# Shaping a minibinder against the toxin YoeB

The target is the toxin YoeB from Candidatus Kaiserbacteria, or possibly one domain of it. The binder is a helical protein of 93 residues.

Target sequence: MIIGYDRTFEKKYAKLSQKVREQFKKRRDLFIQDPYHPLLYNHALHEPYAGCRCISVTGDYRAIFYHVSDSIVRFINIGTHHELFGT

Starting binder: SRRAALTELLADTYRQDFGPPSAEILRALADVVDAVARRAERRGRLEVRRDVRRIVRRVFERHGLSEAAIRAGQDLSVRFFVDPLGEDVWRNQ

Predicted structure:
């Protein structure tokens, strides 16, 4: 599996705490081995992220991605549930 | 193949930043992936990351692309091959 990151993800990732960045790497590595591992809570999103999916990074942080193809994923955003979804 | 998959991801990255690439830019992006792959086979990943801008310029010039396209391709390719998360997109397998 090949994973890419867009500019929005990169900028937000760089501003995260070291703890959240390391946790994202662990969840990404788990995603590579088993994309539907229960800990990821991998699920489809609706508008404004229709066509995207989400995984849990921490209790509050989420990462948003889409499939470029079956073996290629692009992460497009990361943040707290409130930052991403406005609740 | 890994080169084909990397080319598809690089083209998708271009599309997100600049809109759909022209046919000539698509061919140039594929040639960049090939050139980076050959360099990684000879020299190792760290040197490939240092050389990315030079490779992109040579390839894009060979395709007759403008200086603006060369600079956009260089910036895109540095971000793509020099992972901001501290990982090398190009891995030994």
């Amino acid at each position: 599996m090949i994973i890419g990151y867009d500019r929005t993800f990169e900028k937000k990732y760089a501003k995260l705490s070291q703890k959240v960045r390391e946790q994202f790497k662990k969840r990404r590595d788990l995603f590579i081995q088993d994309p539907y591992h229960p800990l990821l809570y991998n699920h489809a999103l609706h508008e404004p992220y229709a066509g995207c999916r989400c995984i849990s990074v921490t209790g509050d942080y989420r990462a948003i991605f889409y499939h470029v193809s079956d073996s290629i994923v692009r992460f497009i955003n990361i943040g707290t549930h409130h930052e991403l979804f406005g609740t | 193949s890994r080169r084909a998959a990397l080319t598809e991801l690089l083209a998708d990255t271009y599309r997100q930043d600049f809109g759909p690439p022209s046919a000539e830019i698509l061919r140039a992006l594929a040639d960049v992936v090939d050139a980076v792959a050959r360099r990684a086979e000879r020299r190792g990943r760290l040197e490939v990351r240092r050389d990315v801008r030079r490779i992109v310029r040579r390839v894009f010039e060979r395709h007759g692309l403008s200086e603006a396209a060369i600079r956009a391709g260089q910036d895109l390719s540095v971000r793509f091959f020099v992972d901001p998360l501290g990982e090398d997109v190009w891995r030994n397998q």

The site spans target strands bearing Ile2, Gly4, Tyr5, Tyr66, Val68, Ser71, Ile72 and Arg74, and target helices bearing Arg7, Phe9, Glu10, Tyr13, Phe24, Lys25 and Arg28. Below, residues belong to the binder unless marked as the target's. Every structure here, like every gain, loss or tie, is computed rather than measured.

## Ala5Asp, Leu6Ile and Asp12His

Ala5 rests on target Ile72 and Leu6 on target Ile2, while Asp12 meets the target's Tyr66, Val68 and Arg74, the last through a salt bridge. What comes of Ala5Asp, Leu6Ile and Asp12His together?

The trio is predicted to improve binding and becomes the running best. Asp5 adds a hydrogen bond to target Ser71, and Ile6 only grazes target Ile2. His12 loses the salt bridge but packs against target Tyr66 as well as hydrogen-bonding to it. The gains may outweigh the losses, though no single replacement can be credited.

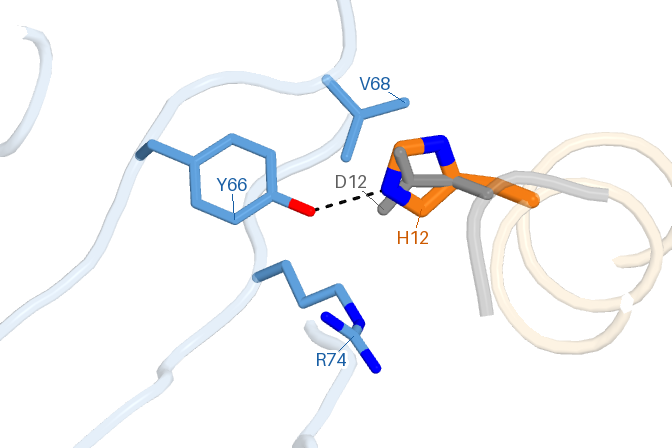
Asp12His beside target Tyr66, Val68 and Arg74, with the old side chain gray, the new one orange and target residues blue. Each close-up shows one of several predicted models, with close polar atoms joined by dashes; the text counts only contacts that most of the models share.

## Ile6Phe and His12Leu

Ile6 brushes target Ile2, and His12 lies against target Tyr66 and Val68. Do the hydrophobic side chains of Ile6Phe and His12Leu suit these neighbours?

Predicted binding is weaker, and the binder cannot be placed with confidence. Leucine cannot supply histidine's hydrogen bond, and phenylalanine may be too bulky.

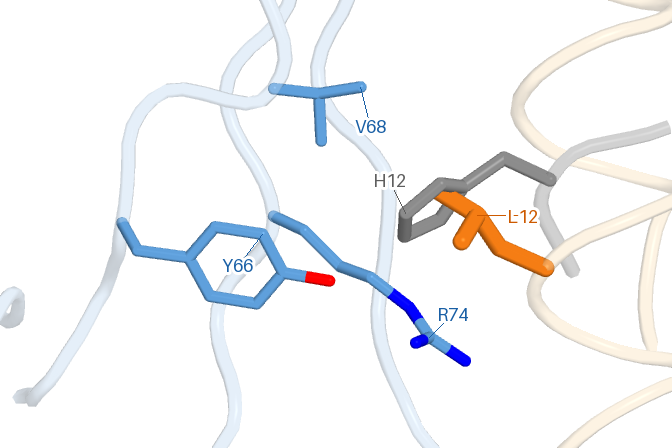
His12Leu with target Tyr66, Val68 and Arg74.

## Asp17Glu and Phe18Tyr

Neither Asp17 nor Phe18 touches the target consistently. Can Asp17Glu and Phe18Tyr make a difference?

They are predicted to improve binding greatly, and both are carried forward. Glu17 forms a salt bridge with target Arg74, plausibly thanks to its longer reach, while Tyr18 has no lasting contact. Elsewhere, Asp75 pairs with target Arg7. The trial does not separate the two replacements.

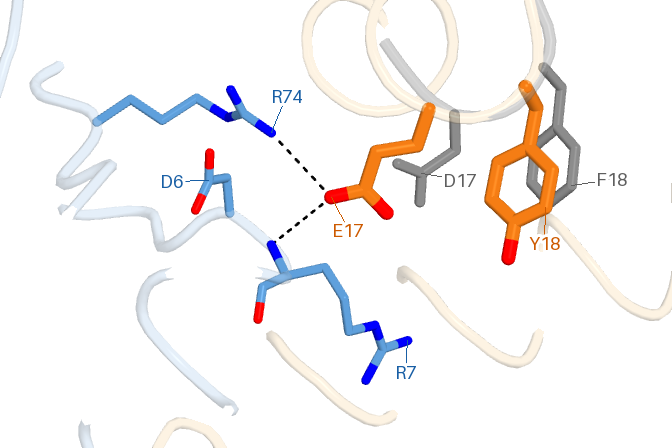
Asp17Glu and Phe18Tyr with target Asp6, Arg7 and Arg74.

## Arg79Tyr and Glu87Val

Arg79 forms a salt bridge with target Glu10 and a hydrogen bond to the backbone of target Tyr5, but sits against the like-charged target Arg7. Glu87 skims target Lys25. How do the uncharged Arg79Tyr and Glu87Val fare?

The variant is far inferior by the score. Tyr79 leans on target Asp6 and Arg7, and Val87 on target Tyr5 and Arg28. This packing probably cannot repay the loss of arginine's polar contacts.

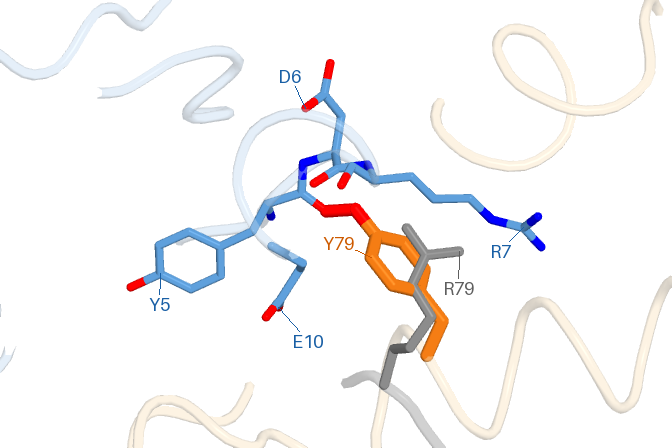
Arg79Tyr among target Tyr5, Asp6, Arg7 and Glu10.

## Thr13Val and Arg79Ser

Thr13 hardly reaches target Arg74, while Arg79 links target Tyr5 and Glu10. What follows from Thr13Val and Arg79Ser?

Predicted binding is much weaker. Val13 packs against target Arg74, but Ser79 scarcely meets target Glu10, and Asp75 loses its salt bridge. Serine seems too short to do arginine's job.

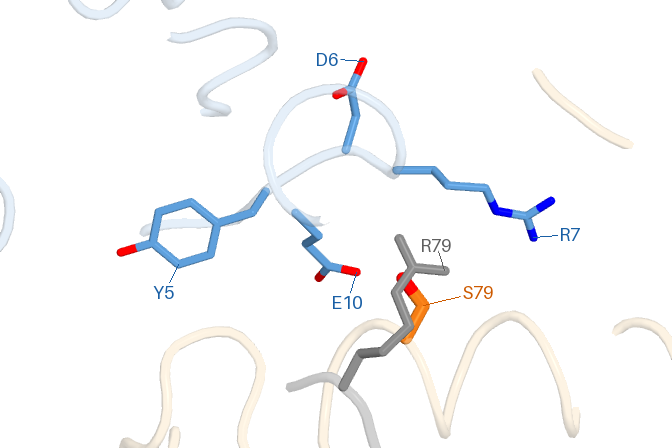
Arg79Ser with target Tyr5, Asp6, Arg7 and Glu10.

## Arg2Phe and Asp75Ser

Arg2 lies on target Ile2, and Asp75 pairs with target Arg7. Where do Arg2Phe and Asp75Ser lead?

They are predicted to be very harmful. Phe2 keeps the contact with target Ile2, whereas Ser75 only brushes target Arg7. The missing salt bridge is a likely cause, though Phe2 may contribute.

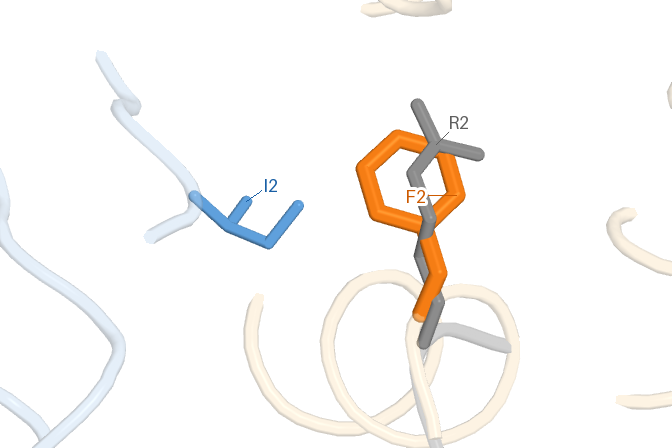
Arg2Phe next to target Ile2.

## Glu8Ile and Glu17Ala

Glu8 rests against target Ile72, and Glu17 pairs with target Arg74. What if Glu8Ile and Glu17Ala make both nonpolar?

This is predicted to impair binding severely. Ile8 still meets target Ile72, but Ala17 has no stable contact, Ile6 and Leu9 leave target Ile2, and Asp75 parts from target Arg7. Losing the salt bridge at position 17 may loosen the wider interface.

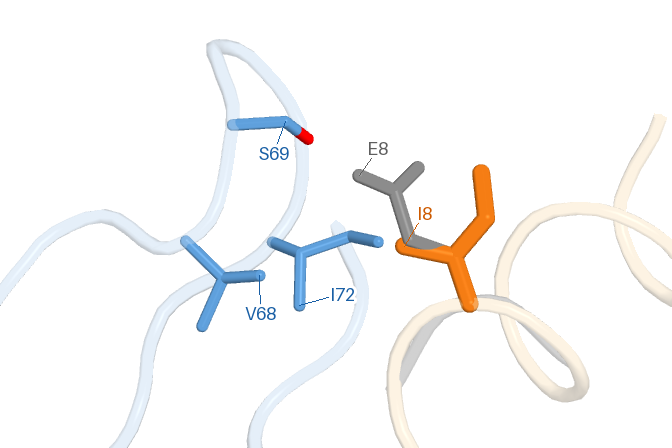
Glu8Ile near target Val68, Ser69 and Ile72.

## Arg2Lys, Leu9Ile and Leu85Glu

Arg2 touches target Ile2, Leu9 covers target Ile2, Gly4 and Ile72, and Leu85 sits among target Tyr5, Phe9, Tyr13 and Phe24. How does the design respond to Arg2Lys, Leu9Ile and Leu85Glu?

Predicted binding is far weaker, and no reliable arrangement of the complex emerges. Putting a charge into the aromatic pocket is the chief suspect, although isoleucine's different branching could also matter.

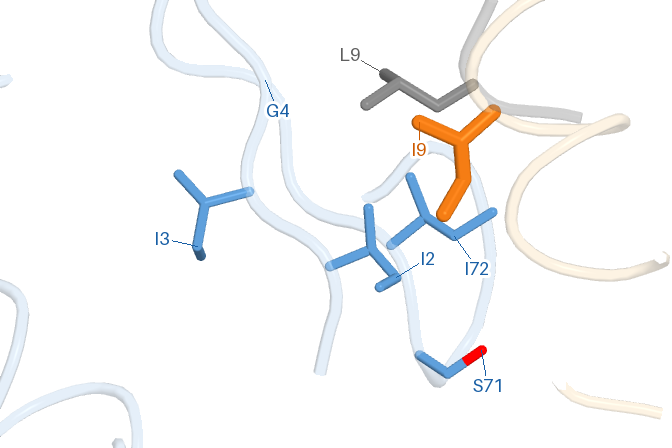
Leu9Ile, with the variant laid onto the earlier design's pose, near target Ile2, Gly4 and Ile72.

## Asp5Glu and Glu87Asn

Asp5 hydrogen-bonds to target Ser71 and touches target Ile72, while Glu87 grazes target Lys25. Do Asp5Glu and Glu87Asn shift the balance?

The pair is predicted to be harmful. Glu5 keeps both contacts and adds target Ile2, and Asn87 has no regular partner. These contacts do not explain the decline.

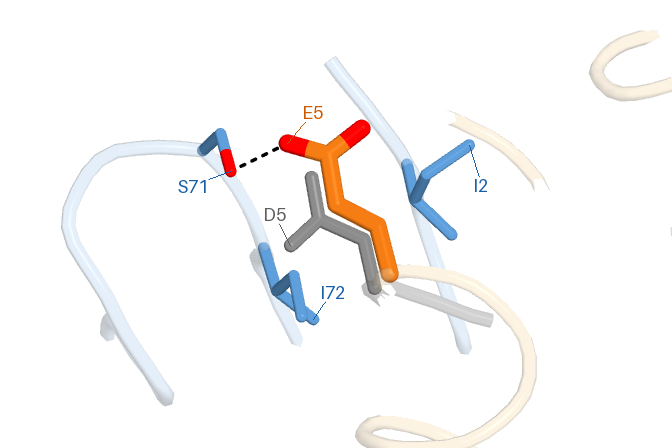
Asp5Glu with target Ile2, Ser71 and Ile72.

## Ile6Leu, Leu85Tyr and Asn92Lys

Ile6 now packs against target Ile2, Leu85 occupies the target's aromatic pocket, and Asn92 makes no lasting contact. What do Ile6Leu, Leu85Tyr and Asn92Lys bring?

By the score, the result is greatly inferior. Leu6 stays on target Ile2 and Lys92 remains free, but Tyr85 only skims target Tyr5 and Arg28. Tyrosine may be too large for the pocket.

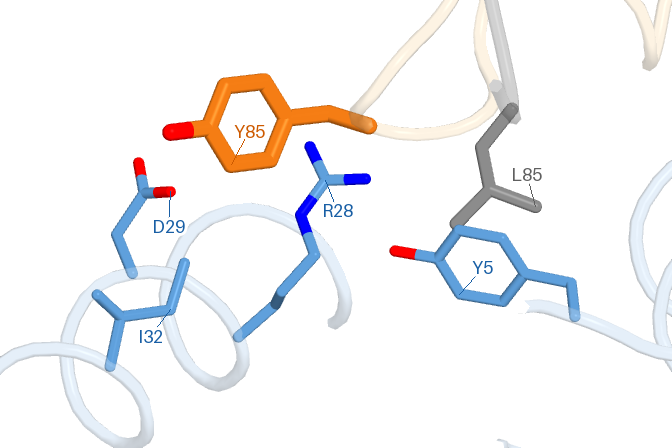
Leu85Tyr, with the old binder laid onto the new pose, near target Tyr5, Arg28, Asp29 and Ile32.

## Glu8Lys and Glu87Arg

Glu8 lies along target Ile72, and Glu87 just reaches target Lys25. What happens when Glu8Lys and Glu87Arg reverse both charges?

The reversals are predicted to be roughly harmless, and the running best stays as it is. Lys8 still rests on target Ile72, Arg87 finds no steady partner, and Asp88 and Val89 gain contacts with target Arg28. Neither replaced position appears to need a negative charge.

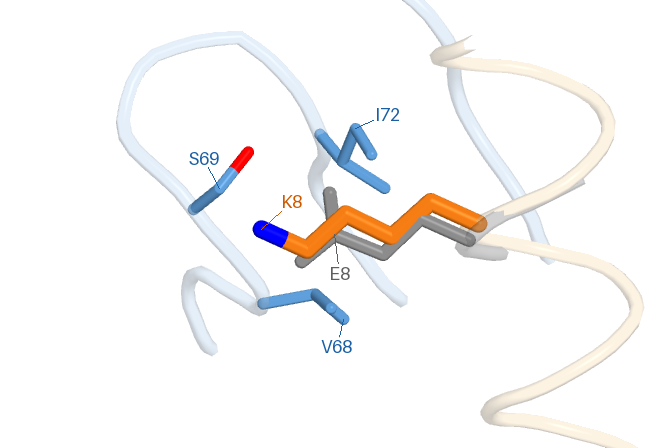
Glu8Lys beside target Val68, Ser69 and Ile72.

## Asp5Arg and Leu9Glu

Asp5 hydrogen-bonds to target Ser71, and Leu9 spans target Ile2, Gly4 and Ile72. How does this surface take Asp5Arg and Leu9Glu?

They are predicted to impair binding sharply, and the binder's placement is uncertain. Burying glutamate against a nonpolar patch is probably costly, and arginine may fit poorly where aspartate sits.

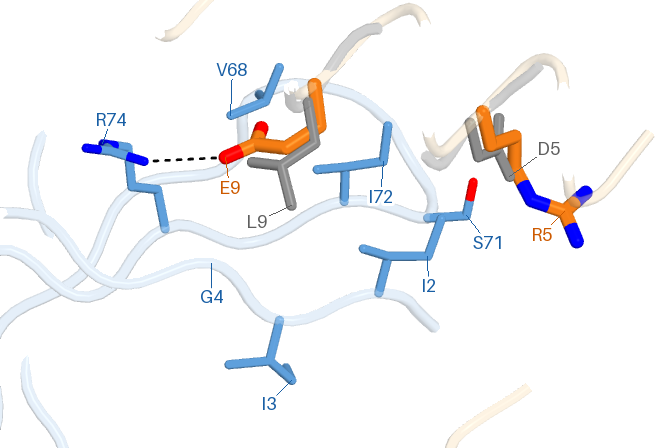
Leu9Glu and Asp5Arg with target Ile2, Gly4, Ser71 and Ile72.

## Phe80His and Glu87Leu

Phe80 presses on target Ile2, while Glu87 brushes target Lys25. What is the effect of Phe80His and Glu87Leu?

Predicted binding is weaker. His80 has only glancing contact with target Gly4 and Tyr5, and Leu87 has none that lasts. The smaller, more polar ring may give up useful packing against target Ile2.

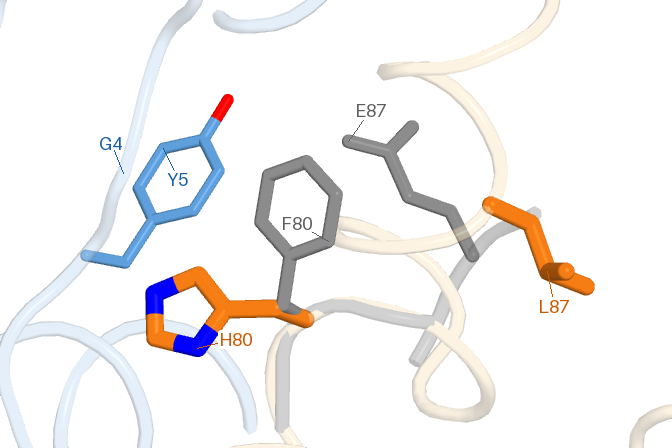
Glu87Leu and Phe80His, with the old binder laid onto the new pose, and target Gly4 and Tyr5.

## Leu85Ser and Asn92Lys

Leu85 contacts four aromatic target residues, and Asn92 has no regular partner. How do Leu85Ser and Asn92Lys compare?

They are inferior by the score. Ser85 only grazes target Tyr13, as Lys92 does target Ile32. A small polar side chain presumably leaves the pocket unfilled.

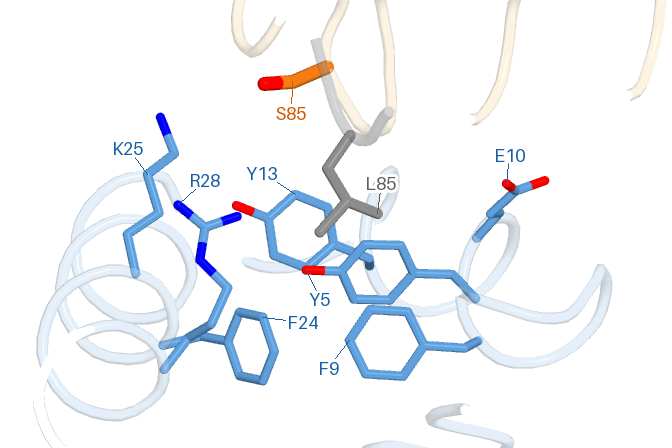
Leu85Ser with target Tyr5, Phe9, Tyr13 and Phe24.

## Ile6Gln, Glu8Arg and Arg79Met

Ile6 meets target Ile2, Glu8 meets target Ile72, and Arg79 engages target Tyr5, Arg7 and Glu10. What results from Ile6Gln, Glu8Arg and Arg79Met?

The set is predicted to be highly harmful and yields no trustworthy pose. Methionine is long but lacks arginine's charge and hydrogen-bond donors, which may be the problem, along with a polar residue at position 6.

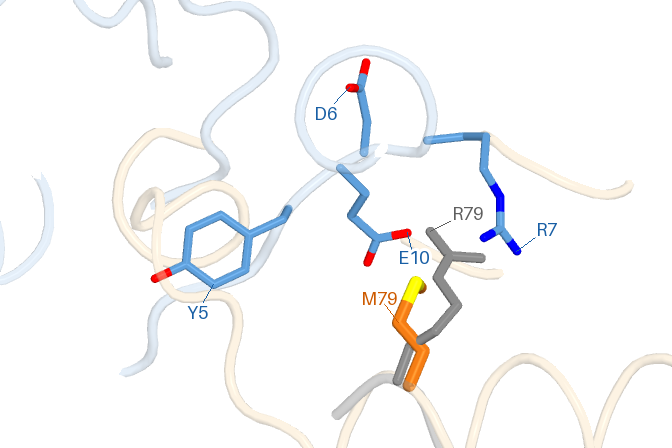
Arg79Met, with the variant laid onto the earlier design's pose, near target Tyr5, Arg7 and Glu10.

## Thr13Gln and Glu87His

Thr13 lightly touches target Arg74, as Glu87 does target Lys25. Do Thr13Gln and Glu87His change the picture?

Predicted binding is stronger, and this becomes the running best. Gln13 packs against target Arg74 and hydrogen-bonds both to it and to the backbone of target Tyr5. His87 has no stable contact, but Val89 settles on target Ile3 and Arg28, and Gln93 hydrogen-bonds to the backbone of target Met1. The reach of Gln13 is a plausible explanation, though it is not tested alone.

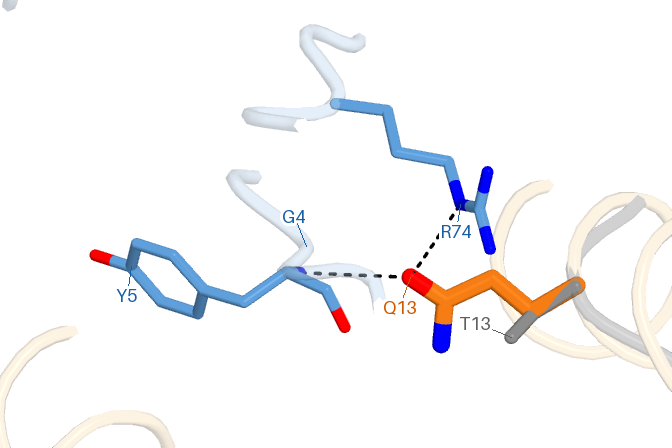
Thr13Gln with target Gly4, Tyr5 and Arg74.

## Gln13Glu and Arg79His

Gln13 and Arg79 both hydrogen-bond to the backbone of target Tyr5, and they engage target Arg74 and Glu10 respectively. What do Gln13Glu and Arg79His do here?

Predicted binding is much weaker. Glu13 forms a salt bridge with target Arg74 and His79 a hydrogen bond to target Glu10, but both backbone bonds vanish, as do the salt bridges of Glu17 and Asp75. Glu13 may simply compete with Glu17 for the same arginine.

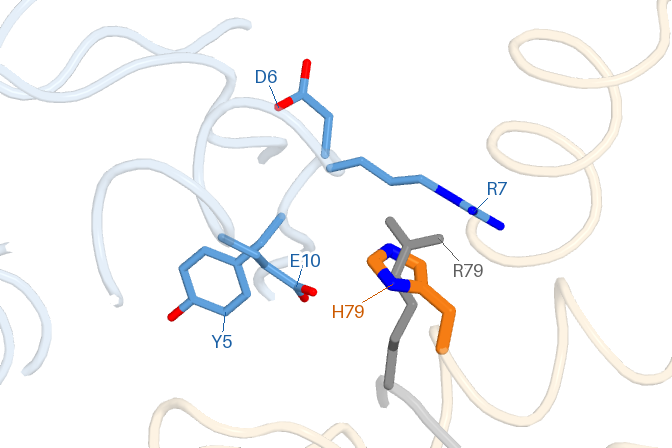
Arg79His among target Tyr5, Asp6, Arg7 and Glu10.

## Ile6Leu and Gln13Ala

Ile6 rests on target Ile2, and Gln13 bridges target Tyr5 and Arg74. How do Ile6Leu and Gln13Ala turn out?

The pair is predicted to impair binding greatly. Leu6 keeps its contact, but Ala13 hardly reaches target Arg74. Arg79 also loses its backbone hydrogen bond and Val89 its packing, suggesting that Gln13 helps hold other contacts in place.

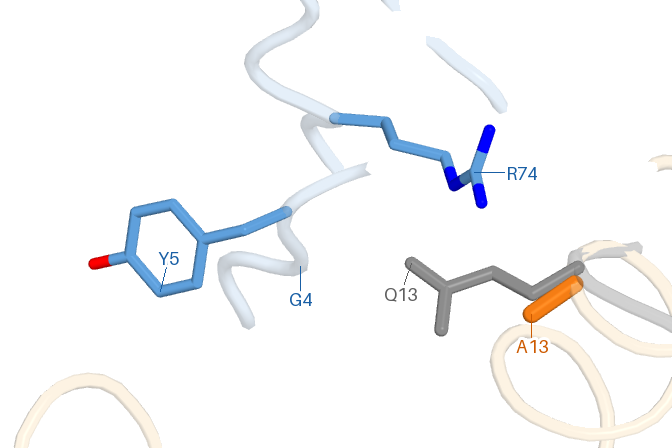
Gln13Ala with target Gly4, Tyr5 and Arg74.

## What this target wants from a binder

The overall best design carries Ala5Asp, Leu6Ile, Asp12His, Thr13Gln, Asp17Glu, Phe18Tyr and Glu87His. It is far superior to the start by the score, and its interface is predicted with confidence.

Final binder: SRRADITELLAHQYRQEYGPPSAEILRALADVVDAVARRAERRGRLEVRRDVRRIVRRVFERHGLSEAAIRAGQDLSVRFFVDPLGHDVWRNQ

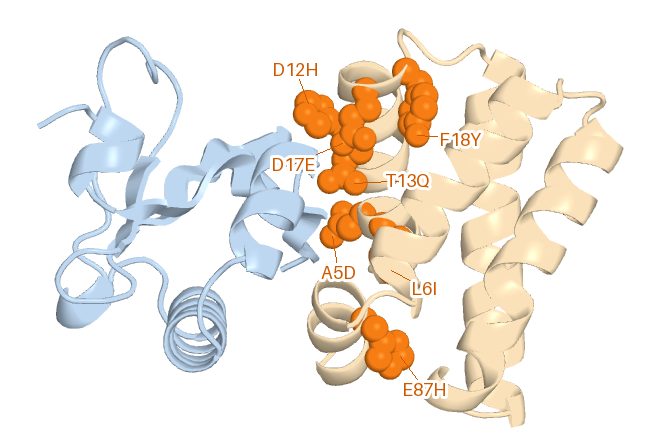
The final complex, with the target pale blue, the binder pale orange and side chains that differ from the start as orange spheres.

The predictions favor two hydrophobic anchors: Leu9 over target Ile2, Gly4 and Ile72, supported by Ile6 and Phe80, and Leu85 among target Tyr5, Phe9, Tyr13 and Phe24. Around them, they favor polar side chains with enough reach. Gln13 and Arg79 hydrogen-bond to the backbone of target Tyr5, while Glu17, Asp75 and Arg79 pair with target Arg74, Arg7 and Glu10 respectively. Asp5 and His12 add hydrogen bonds to target Ser71 and Tyr66. Positions 8 and 87 appear to tolerate either charge.

The predictions argue against acids at either anchor, tyrosine or serine at position 85, removing the acids at 17 and 75, and replacing Gln13 or Arg79. Because every trial combines replacements, each of these preferences remains an inference.